Student: The target is a DUF1330 domain-containing protein from Roseobacteraceae: MSVYVIACLTPDPEQMDAYQTYMATALPLLEKVGGKLSQHFPVGDVVVGEKPTEAIMVVEYPDIAAVHALFDSDEYQQLIPVRDRAFSTYSVSIVS

The starting nanobody, numbered sequentially, is: QVQLQESGGGLVQAGGSLRLSCTASGRTPSILEIGWFRQAPGKEREFVATVLWPVSYTDYADSVKGRFTISRDNAKNTVYLQMNSLKPEDTAVYYCAASNLIAGSREEEYDYWGQGTQVTVSS

Predicted complex (target, then binder):
């Protein structure tokens, strides 16, 4: 049963090299486990409250095991320092 | 600085095909997303298609799905818009645009724009 994952991303504008490295490396890893980027949105005008994040990505994975296969992989784990530089806020959640 | 140059526009009869090219130069390795927009006479500029580097993700406006295909040639730093089954309502100036960030269909998120290329579809 496929699952959907939401990523909420706020890039640090002073760390664009890290942002570029993270995206260029992480997106192909996502595809290797069968993930498919379903939607991607820059967050636009705020209607109520504070802007929660700058960008939202919705990714469909074939199952929950594929999600863990990505985020628990050695390749992804080695990206975490780059991710932590690239984004002032970063979260990934399984939704459904 | 990123520079974008479109080519491939022209006059074509309805039902025909045309391929637009957008070549990027300058600091192209920093580009994450390239999109195509179009503006018909008397209308606001509208989203056509986008491609996200380095993956195969593409997205299209509903009005062009199934007829237009966006693709990328990294060796040439070029993005293509293959337009098939053209209709008179596809007549517009077509612009390519680029962003270092996720931009999607929101034209205000694109920082670099080409000059545009005219596409005219006659009945």
């Amino acid at each position: 049963m496929s699952v959907y994952v939401i990523a909420c991303l706020t890039p640090d504008p002073e760390q664009m090299d890290a942002y570029q490295t993270y995206m260029a490396t992480a997106l192909p890893l996502l595809e290797k486990v069968g993930g498919k980027l379903s939607q991607h949105f820059p967050v636009g005008d705020v209607v109520v409250g504070e802007k929660p994040t700058e960008a939202i990505m919705v990714v469909e994975y074939p199952d929950i095991a594929a999600v863990h296969a990505l985020f628990d992989s050695d390749e992804y784990q080695q990206l975490i320092p780059v991710r932590d530089r690239a984004f002032s806020t970063y979260s990934v959640s399984i939704v459904s | 600085q990123v520079q974008l140059q479109e080519s491939g526009g022209g006059l074509v009869q309805a039902g025909g095909s045309l391929r637009l090219s957008c070549t990027a130069s300058g600091r192209t390795p920093s580009i994450l997303e390239i999109g195509w927009f179009r503006q018909a006479p008397g209308k606001e500029r509208e989203f056509v298609a986008t491609v996200l580097w380095p993956v195969s993700y593409t997205d299209y406006a509903d009005s062009v799905k199934g007829r237009f295909t966006i693709s990328r040639d990294n060796a040439k730093n070029t993005v293509y818009l293959q337009m098939n089954s053209l209709k008179p309502e596809d007549t517009a100036v077509y612009y390519c645009a680029a962003s270092n960030l996720i931009a999607g269909s929101r034209e205000e998120e694109y920082d670099y724009w080409g000059q545009g290329t005219q596409v005219t579809v006659s009945s």

Tutor: Every structure and change in binding here is a prediction, not a measurement.

Student: Gain, loss or no change from Y57→R/A103→P in the nanobody?

Tutor: A large predicted loss, with no reliable pose. Y57 in CDR2 rests against target L37 and H40, while A103 in CDR3 grazes target P42. Arginine may suit that patch poorly, or proline may distort the loop. The starting design remains our reference, the best so far.

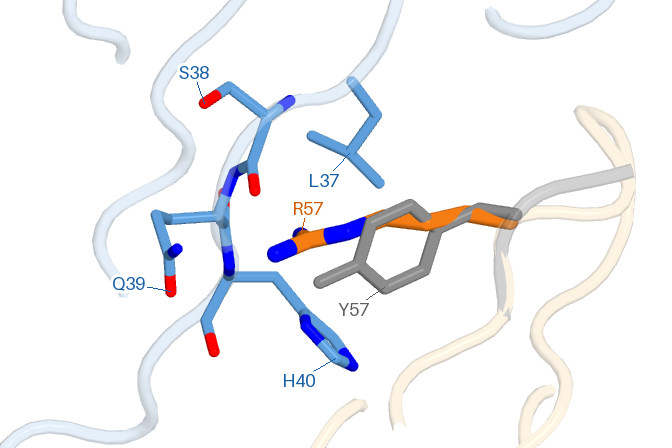
Y57→R overlaid on the reference pose near target L37 and H40, with the old side chain gray, the new orange and target residues blue. Throughout, dashed lines are the polar contacts of just the one model drawn; the description keeps to bonds found in a majority of the models.

Student: Is N100→V/I102→P predicted to be the better binder?

Tutor: No, predicted worse, and its placement is uncertain. In the reference, these CDR3 residues make backbone hydrogen bonds to target Q20 and Y19 respectively, and I102 contacts target M23, H40, A55 and M57. Proline lacks a backbone NH and could disturb this arrangement.

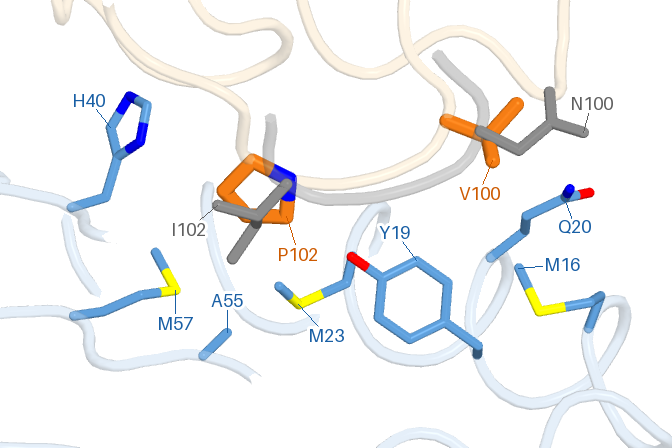
N100→V/I102→P near target Y19, Q20, M23 and H40.

Student: Is binding preserved with I102→V?

Tutor: Yes, essentially preserved in the prediction. The shorter valine retains only the packing against target H40, so the contacts don't explain the tolerance. We keep isoleucine.

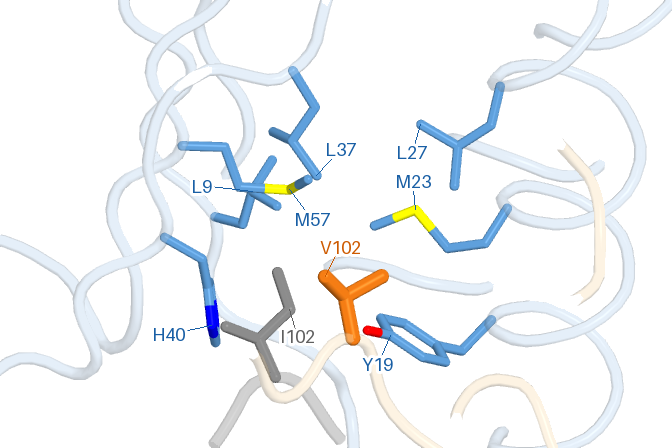
I102→V near target Y19, M23, H40 and M57.

Student: Is S56→L/G104→N worth pursuing?

Tutor: No, it is predicted to bind much worse, with no dependable pose. S56 in CDR2 has a backbone hydrogen bond to target E31, and G104 in CDR3 skims target H40 and P42. Either substitution could be responsible.

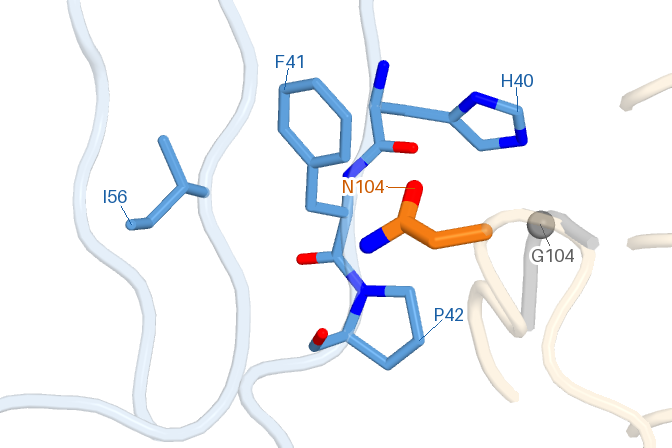
G104→N overlaid on the reference pose near target H40 and P42.

Student: Gain, loss or no change from L52→I/L101→V/R106→N?

Tutor: A large predicted loss, and no trustworthy complex. L52 contacts target H40, L101 nestles among target P11, M16 and Y19, and R106 lies against target P42. The new residues are shorter or differently branched, so they may fit these surfaces less well.

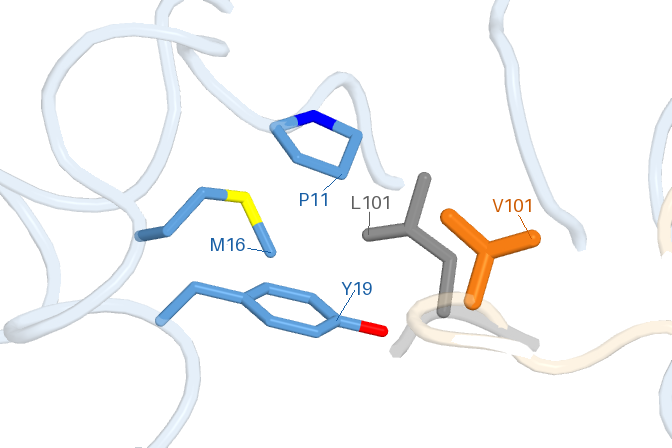
L101→V overlaid on the reference pose near target P11, M16 and Y19.

Student: Is L32→R/Y57→R expected to bind better?

Tutor: No, far worse, without a convincing pose. L32 in CDR1 sits against target Y19 and M23, so both substitutions put charge at largely nonpolar contacts. Y57→R has now featured in two large losses, though never alone.

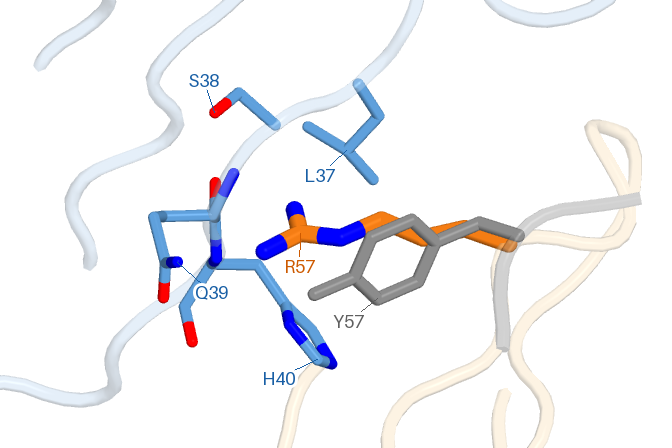
Y57→R overlaid on the reference pose near target L37 and H40.

Student: Is binding preserved with L32→Q/Y57→F/N100→L?

Tutor: Preserved and improved in the prediction, making this the new reference. Q32 keeps leucine's contacts and adds a hydrogen bond to target Y19. F57 still covers target L37 and H40, while L100 gives up the backbone bond to target Q20 and only brushes M16 and Y19. Binder S30 now bonds to Q20 through its side chain, and R106 leaves target P42. The added Y19 bond may help, but no substitution is isolated.

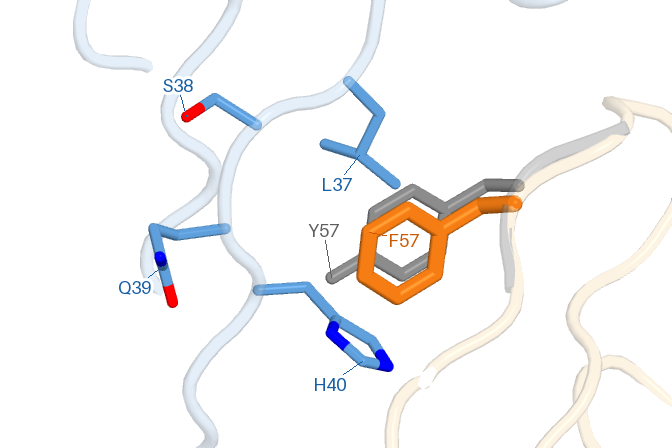
Y57→F near target L37, S38, Q39 and H40.

Student: Is F57→Y/G104→Y worth pursuing?

Tutor: No, predicted binding is much worse and the pose unresolved. Y57 was accommodated in the starting design, so suspicion falls more on Y104, which may fit badly beside target H40 and P42.

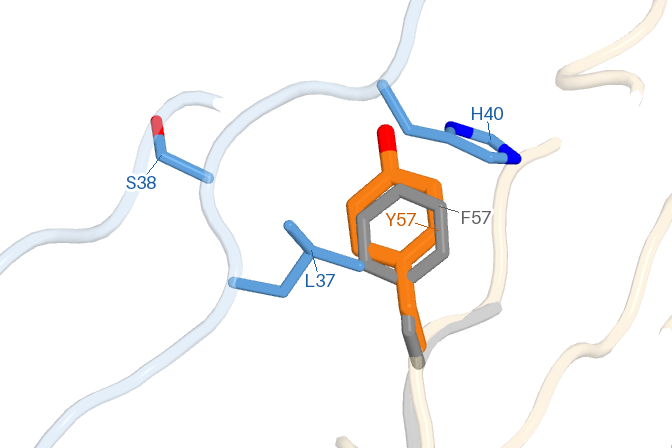
F57→Y overlaid on the reference pose near target L37 and H40.

Student: Gain, loss or no change from V55→H/F57→E/E109→W?

Tutor: A large predicted loss, with no reliable placement. V55 in CDR2 touches target L27 and E31, and E109 in CDR3 touches target P42. Both become bulkier, while a charge replaces the ring beside target L37. Any of these could hurt.

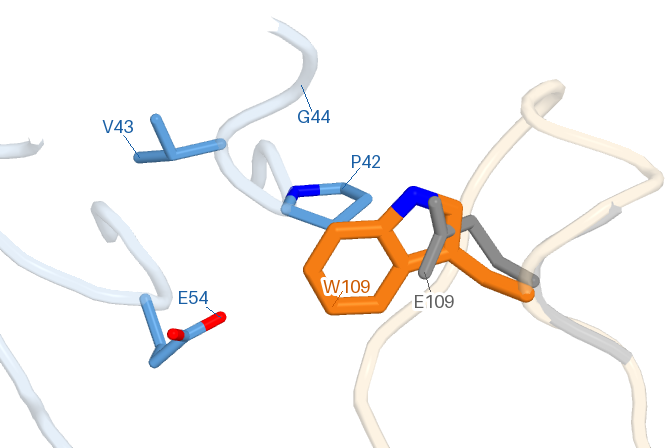
E109→W overlaid on the reference pose near target P42 and G44.

Student: Is I102→F predicted to be the better binder?

Tutor: No, predicted worse. The ring keeps target H40 and M57 and trades A55 for M23. Elsewhere, binder S30 loses its bond to target Q20 and binder P54 loses target L27 and P28, although V55 picks up P28. The larger residue may shift how the other loops sit.

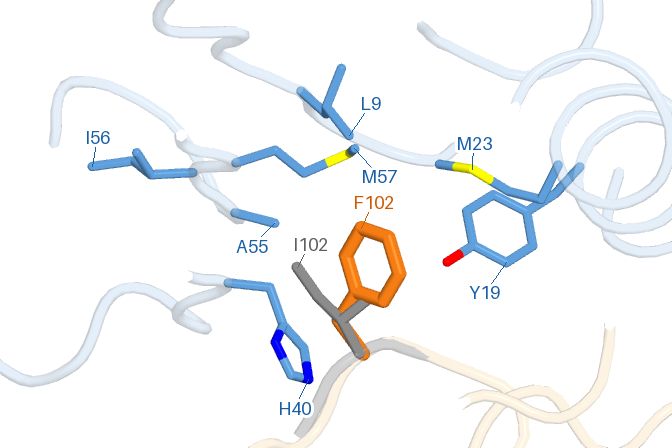
I102→F near target M23, H40, A55 and M57.

Student: Is binding preserved with L52→S/V55→I/L100→V?

Tutor: No, it is sharply reduced in the prediction, and no clear pose emerges. L52 and L100 touch the target only lightly in this reference, while V55 meets target L27 and E31. Those contacts don't single out a cause.

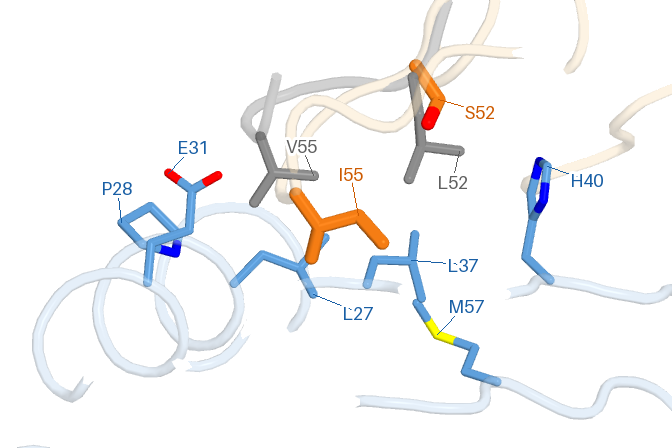
L52→S/V55→I overlaid on the reference pose near target L27, E31, L37 and H40.

Student: Is L100→F/A103→W/G104→Y worth pursuing?

Tutor: No, it is expected to bind far worse, with an uncertain pose. The original residues barely reach the target, L100 near M16 and Y19 and the others near H40 and P42. Three aromatic side chains together may crowd or reshape CDR3.

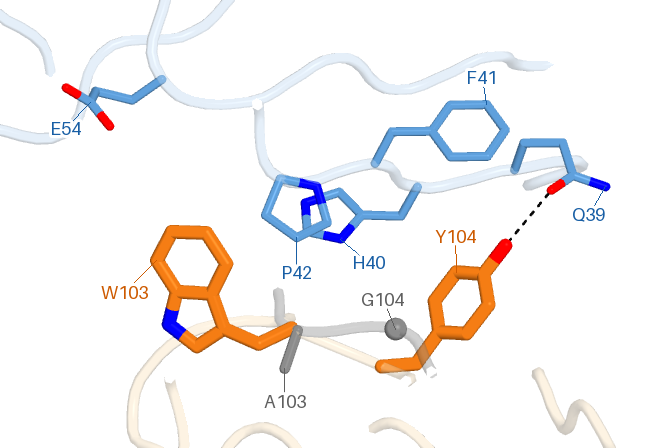
A103→W/G104→Y near target Q39, H40 and P42.

Student: Gain, loss or no change from P54→M/V55→Y?

Tutor: A large predicted loss, without a credible pose. P54 lies on the target helix at A24, L27 and P28, with V55 alongside. Tyrosine may be too large at 55, but methionine's part can't be separated out.

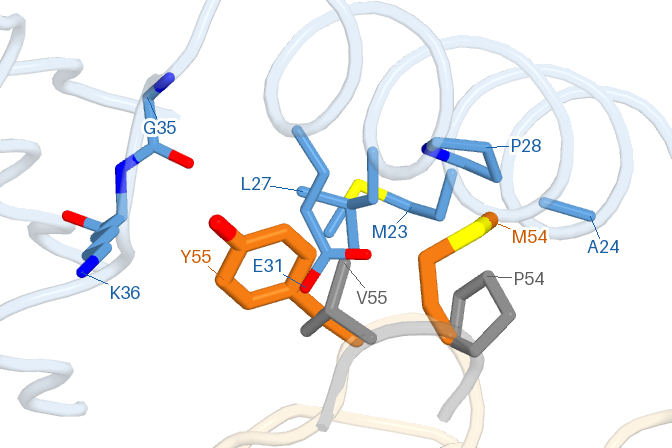
P54→M/V55→Y overlaid on the reference pose near target A24, L27, P28 and E31.

Student: Is S30→D/P54→A/F57→L expected to bind better?

Tutor: No, worse. D30 holds target Q20 through its backbone instead, A54 only grazes target P28, and L57 keeps target L37 but loses H40. Binder Q32 also loses its bond to target Y19, and binder E33 its packing on H40. New contacts from V55 and R106 apparently don't compensate for the thinner coverage.

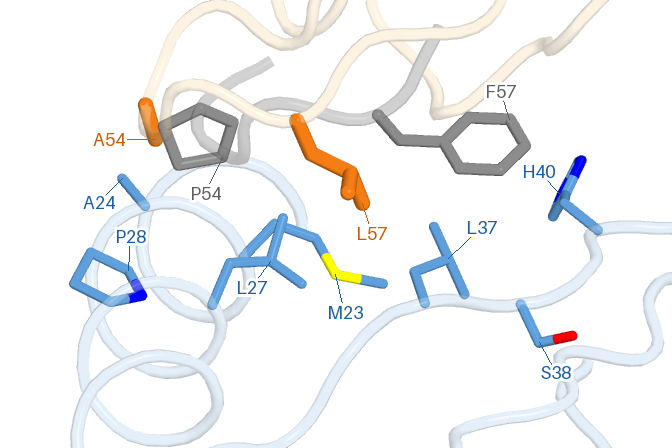
P54→A/F57→L near target A24, P28, L37 and H40.

Student: Is binding preserved with I102→F/G104→H?

Tutor: Preserved and improved, by prediction, so this becomes the reference. F102 again contacts target M23, H40 and M57, and H104 now packs against H40, which glycine only skimmed. Binder R106 regains target P42, while Q32 loses target M23. Since I102→F alone was worse, histidine makes the difference in this pairing, perhaps through its contact with H40. Its effect without F102 is unknown.

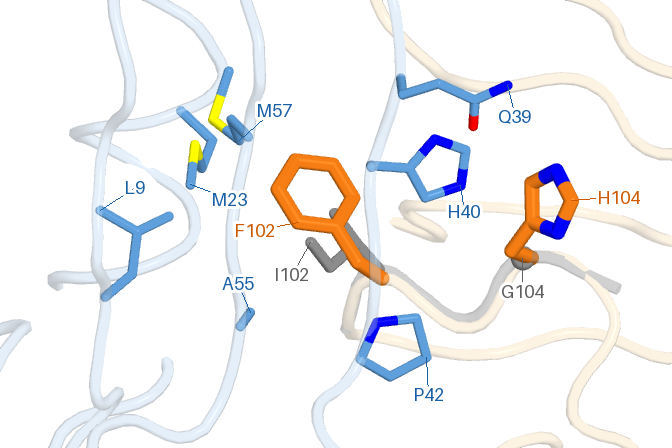
I102→F/G104→H near target M23, H40, P42 and M57.

Student: Is L52→P/L101→N worth pursuing?

Tutor: No, it is predicted to bind much worse and has no settled pose. Proline could distort the backbone facing target H40, and polar asparagine seems a poor match for target P11, M16 and Y19, where L101 sits.

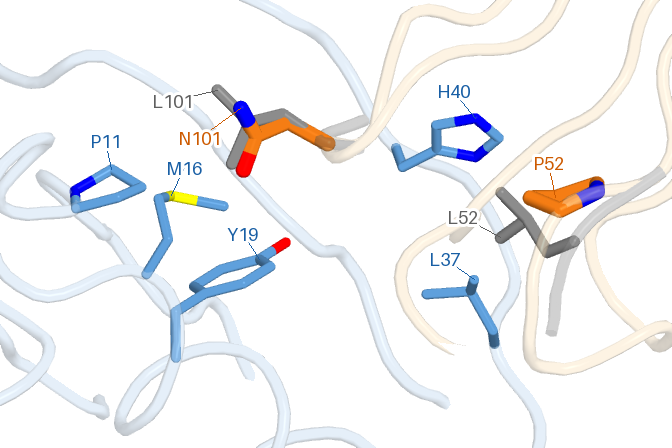
L52→P/L101→N overlaid on the reference pose near target P11, M16, Y19 and H40.

Student: Gain, loss or no change from Q32→S?

Tutor: A large predicted loss. Serine bonds to target Q20, and binder S30 adds a backbone bond there, but both the hydrogen bond and the packing with target Y19 disappear. Leucine and glutamine each reached Y19, so length probably matters here.

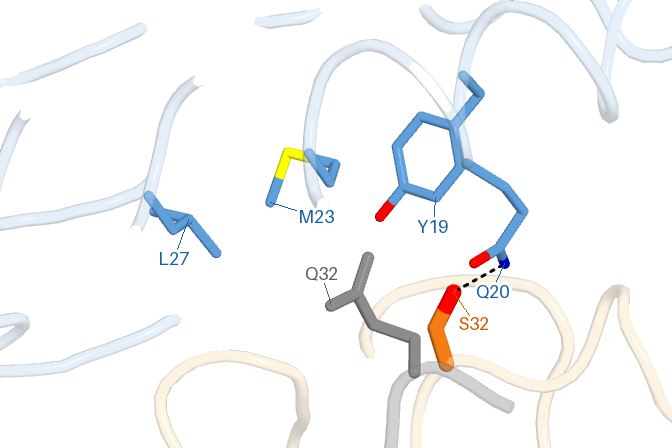
Q32→S near target Y19, Q20 and M23.

Student: Is P54→L predicted to be the better binder?

Tutor: Yes, predicted better, and it becomes the reference. In the preceding reference, proline touches target L27 and P28, whereas leucine spans M23, A24 and L27. Binder S56 also gains a hydrogen bond to target E31. Broader coverage of this nonpolar helix face is a plausible reason.

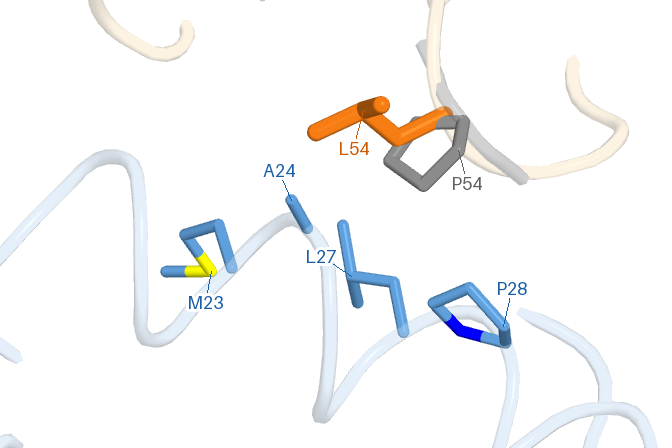
P54→L near target M23, A24, L27 and P28.

Student: Is binding preserved with S30→A/L54→R?

Tutor: Yes, essentially preserved in the prediction. A30 still touches target Q20 without the hydrogen bond, and binder S56 loses its added bond to target E31. R54 covers the same residues as leucine, presumably with its hydrocarbon stem. The reference stays.

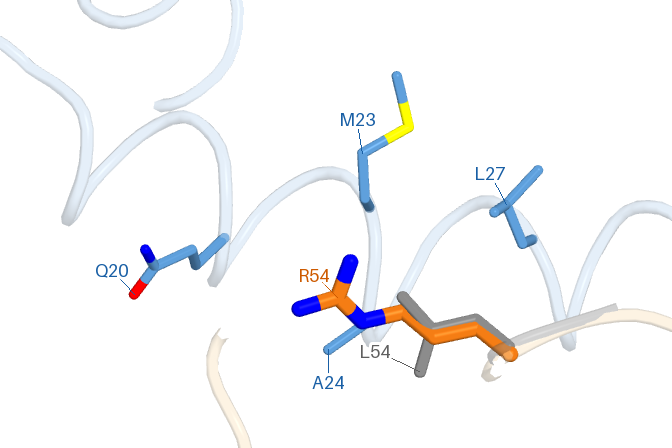
S30→A/L54→R near target Q20, M23, A24 and L27.

Student: Which design is best overall?

Tutor: The one carrying L32→Q/P54→L/Y57→F/N100→L/I102→F/G104→H, which has a confidently modelled interface and is predicted to bind far better than the start: QVQLQESGGGLVQAGGSLRLSCTASGRTPSIQEIGWFRQAPGKEREFVATVLWLVSFTDYADSVKGRFTISRDNAKNTVYLQMNSLKPEDTAVYYCAASLLFAHSREEEYDYWGQGTQVTVSS

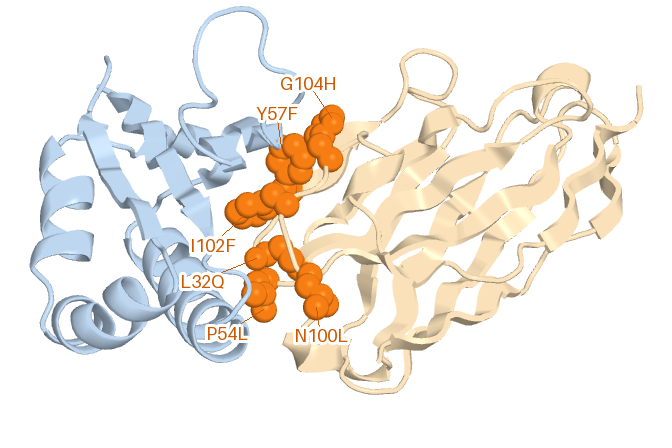
The final complex, with the target pale blue, the binder pale orange and side chains that differ from the start as orange spheres.

Student: What does this target want from a binder?

Tutor: The predictions favor covering both its helical face and the strand around H40. On the helical side, that means a residue at binder 32 long enough to reach target Y19, such as glutamine, and a side chain at 54 that spans target M23, A24 and L27, such as leucine. The best design also keeps L101 against target P11, M16 and Y19, V55 and S56 at target E31, and a salt bridge from binder R27 to target D17.

On the strand, they favor an aromatic at 57 over target L37 and H40, and F102 paired with H104, joining binder E33 and L52 around H40. Binder R106 and E109 flank target P42.

They disfavor serine at 32, and F102 without H104. Charge at 57, tyrosine at 104, larger residues at 55, replacement of L101 and new prolines also warrant caution, though each appears only alongside other substitutions.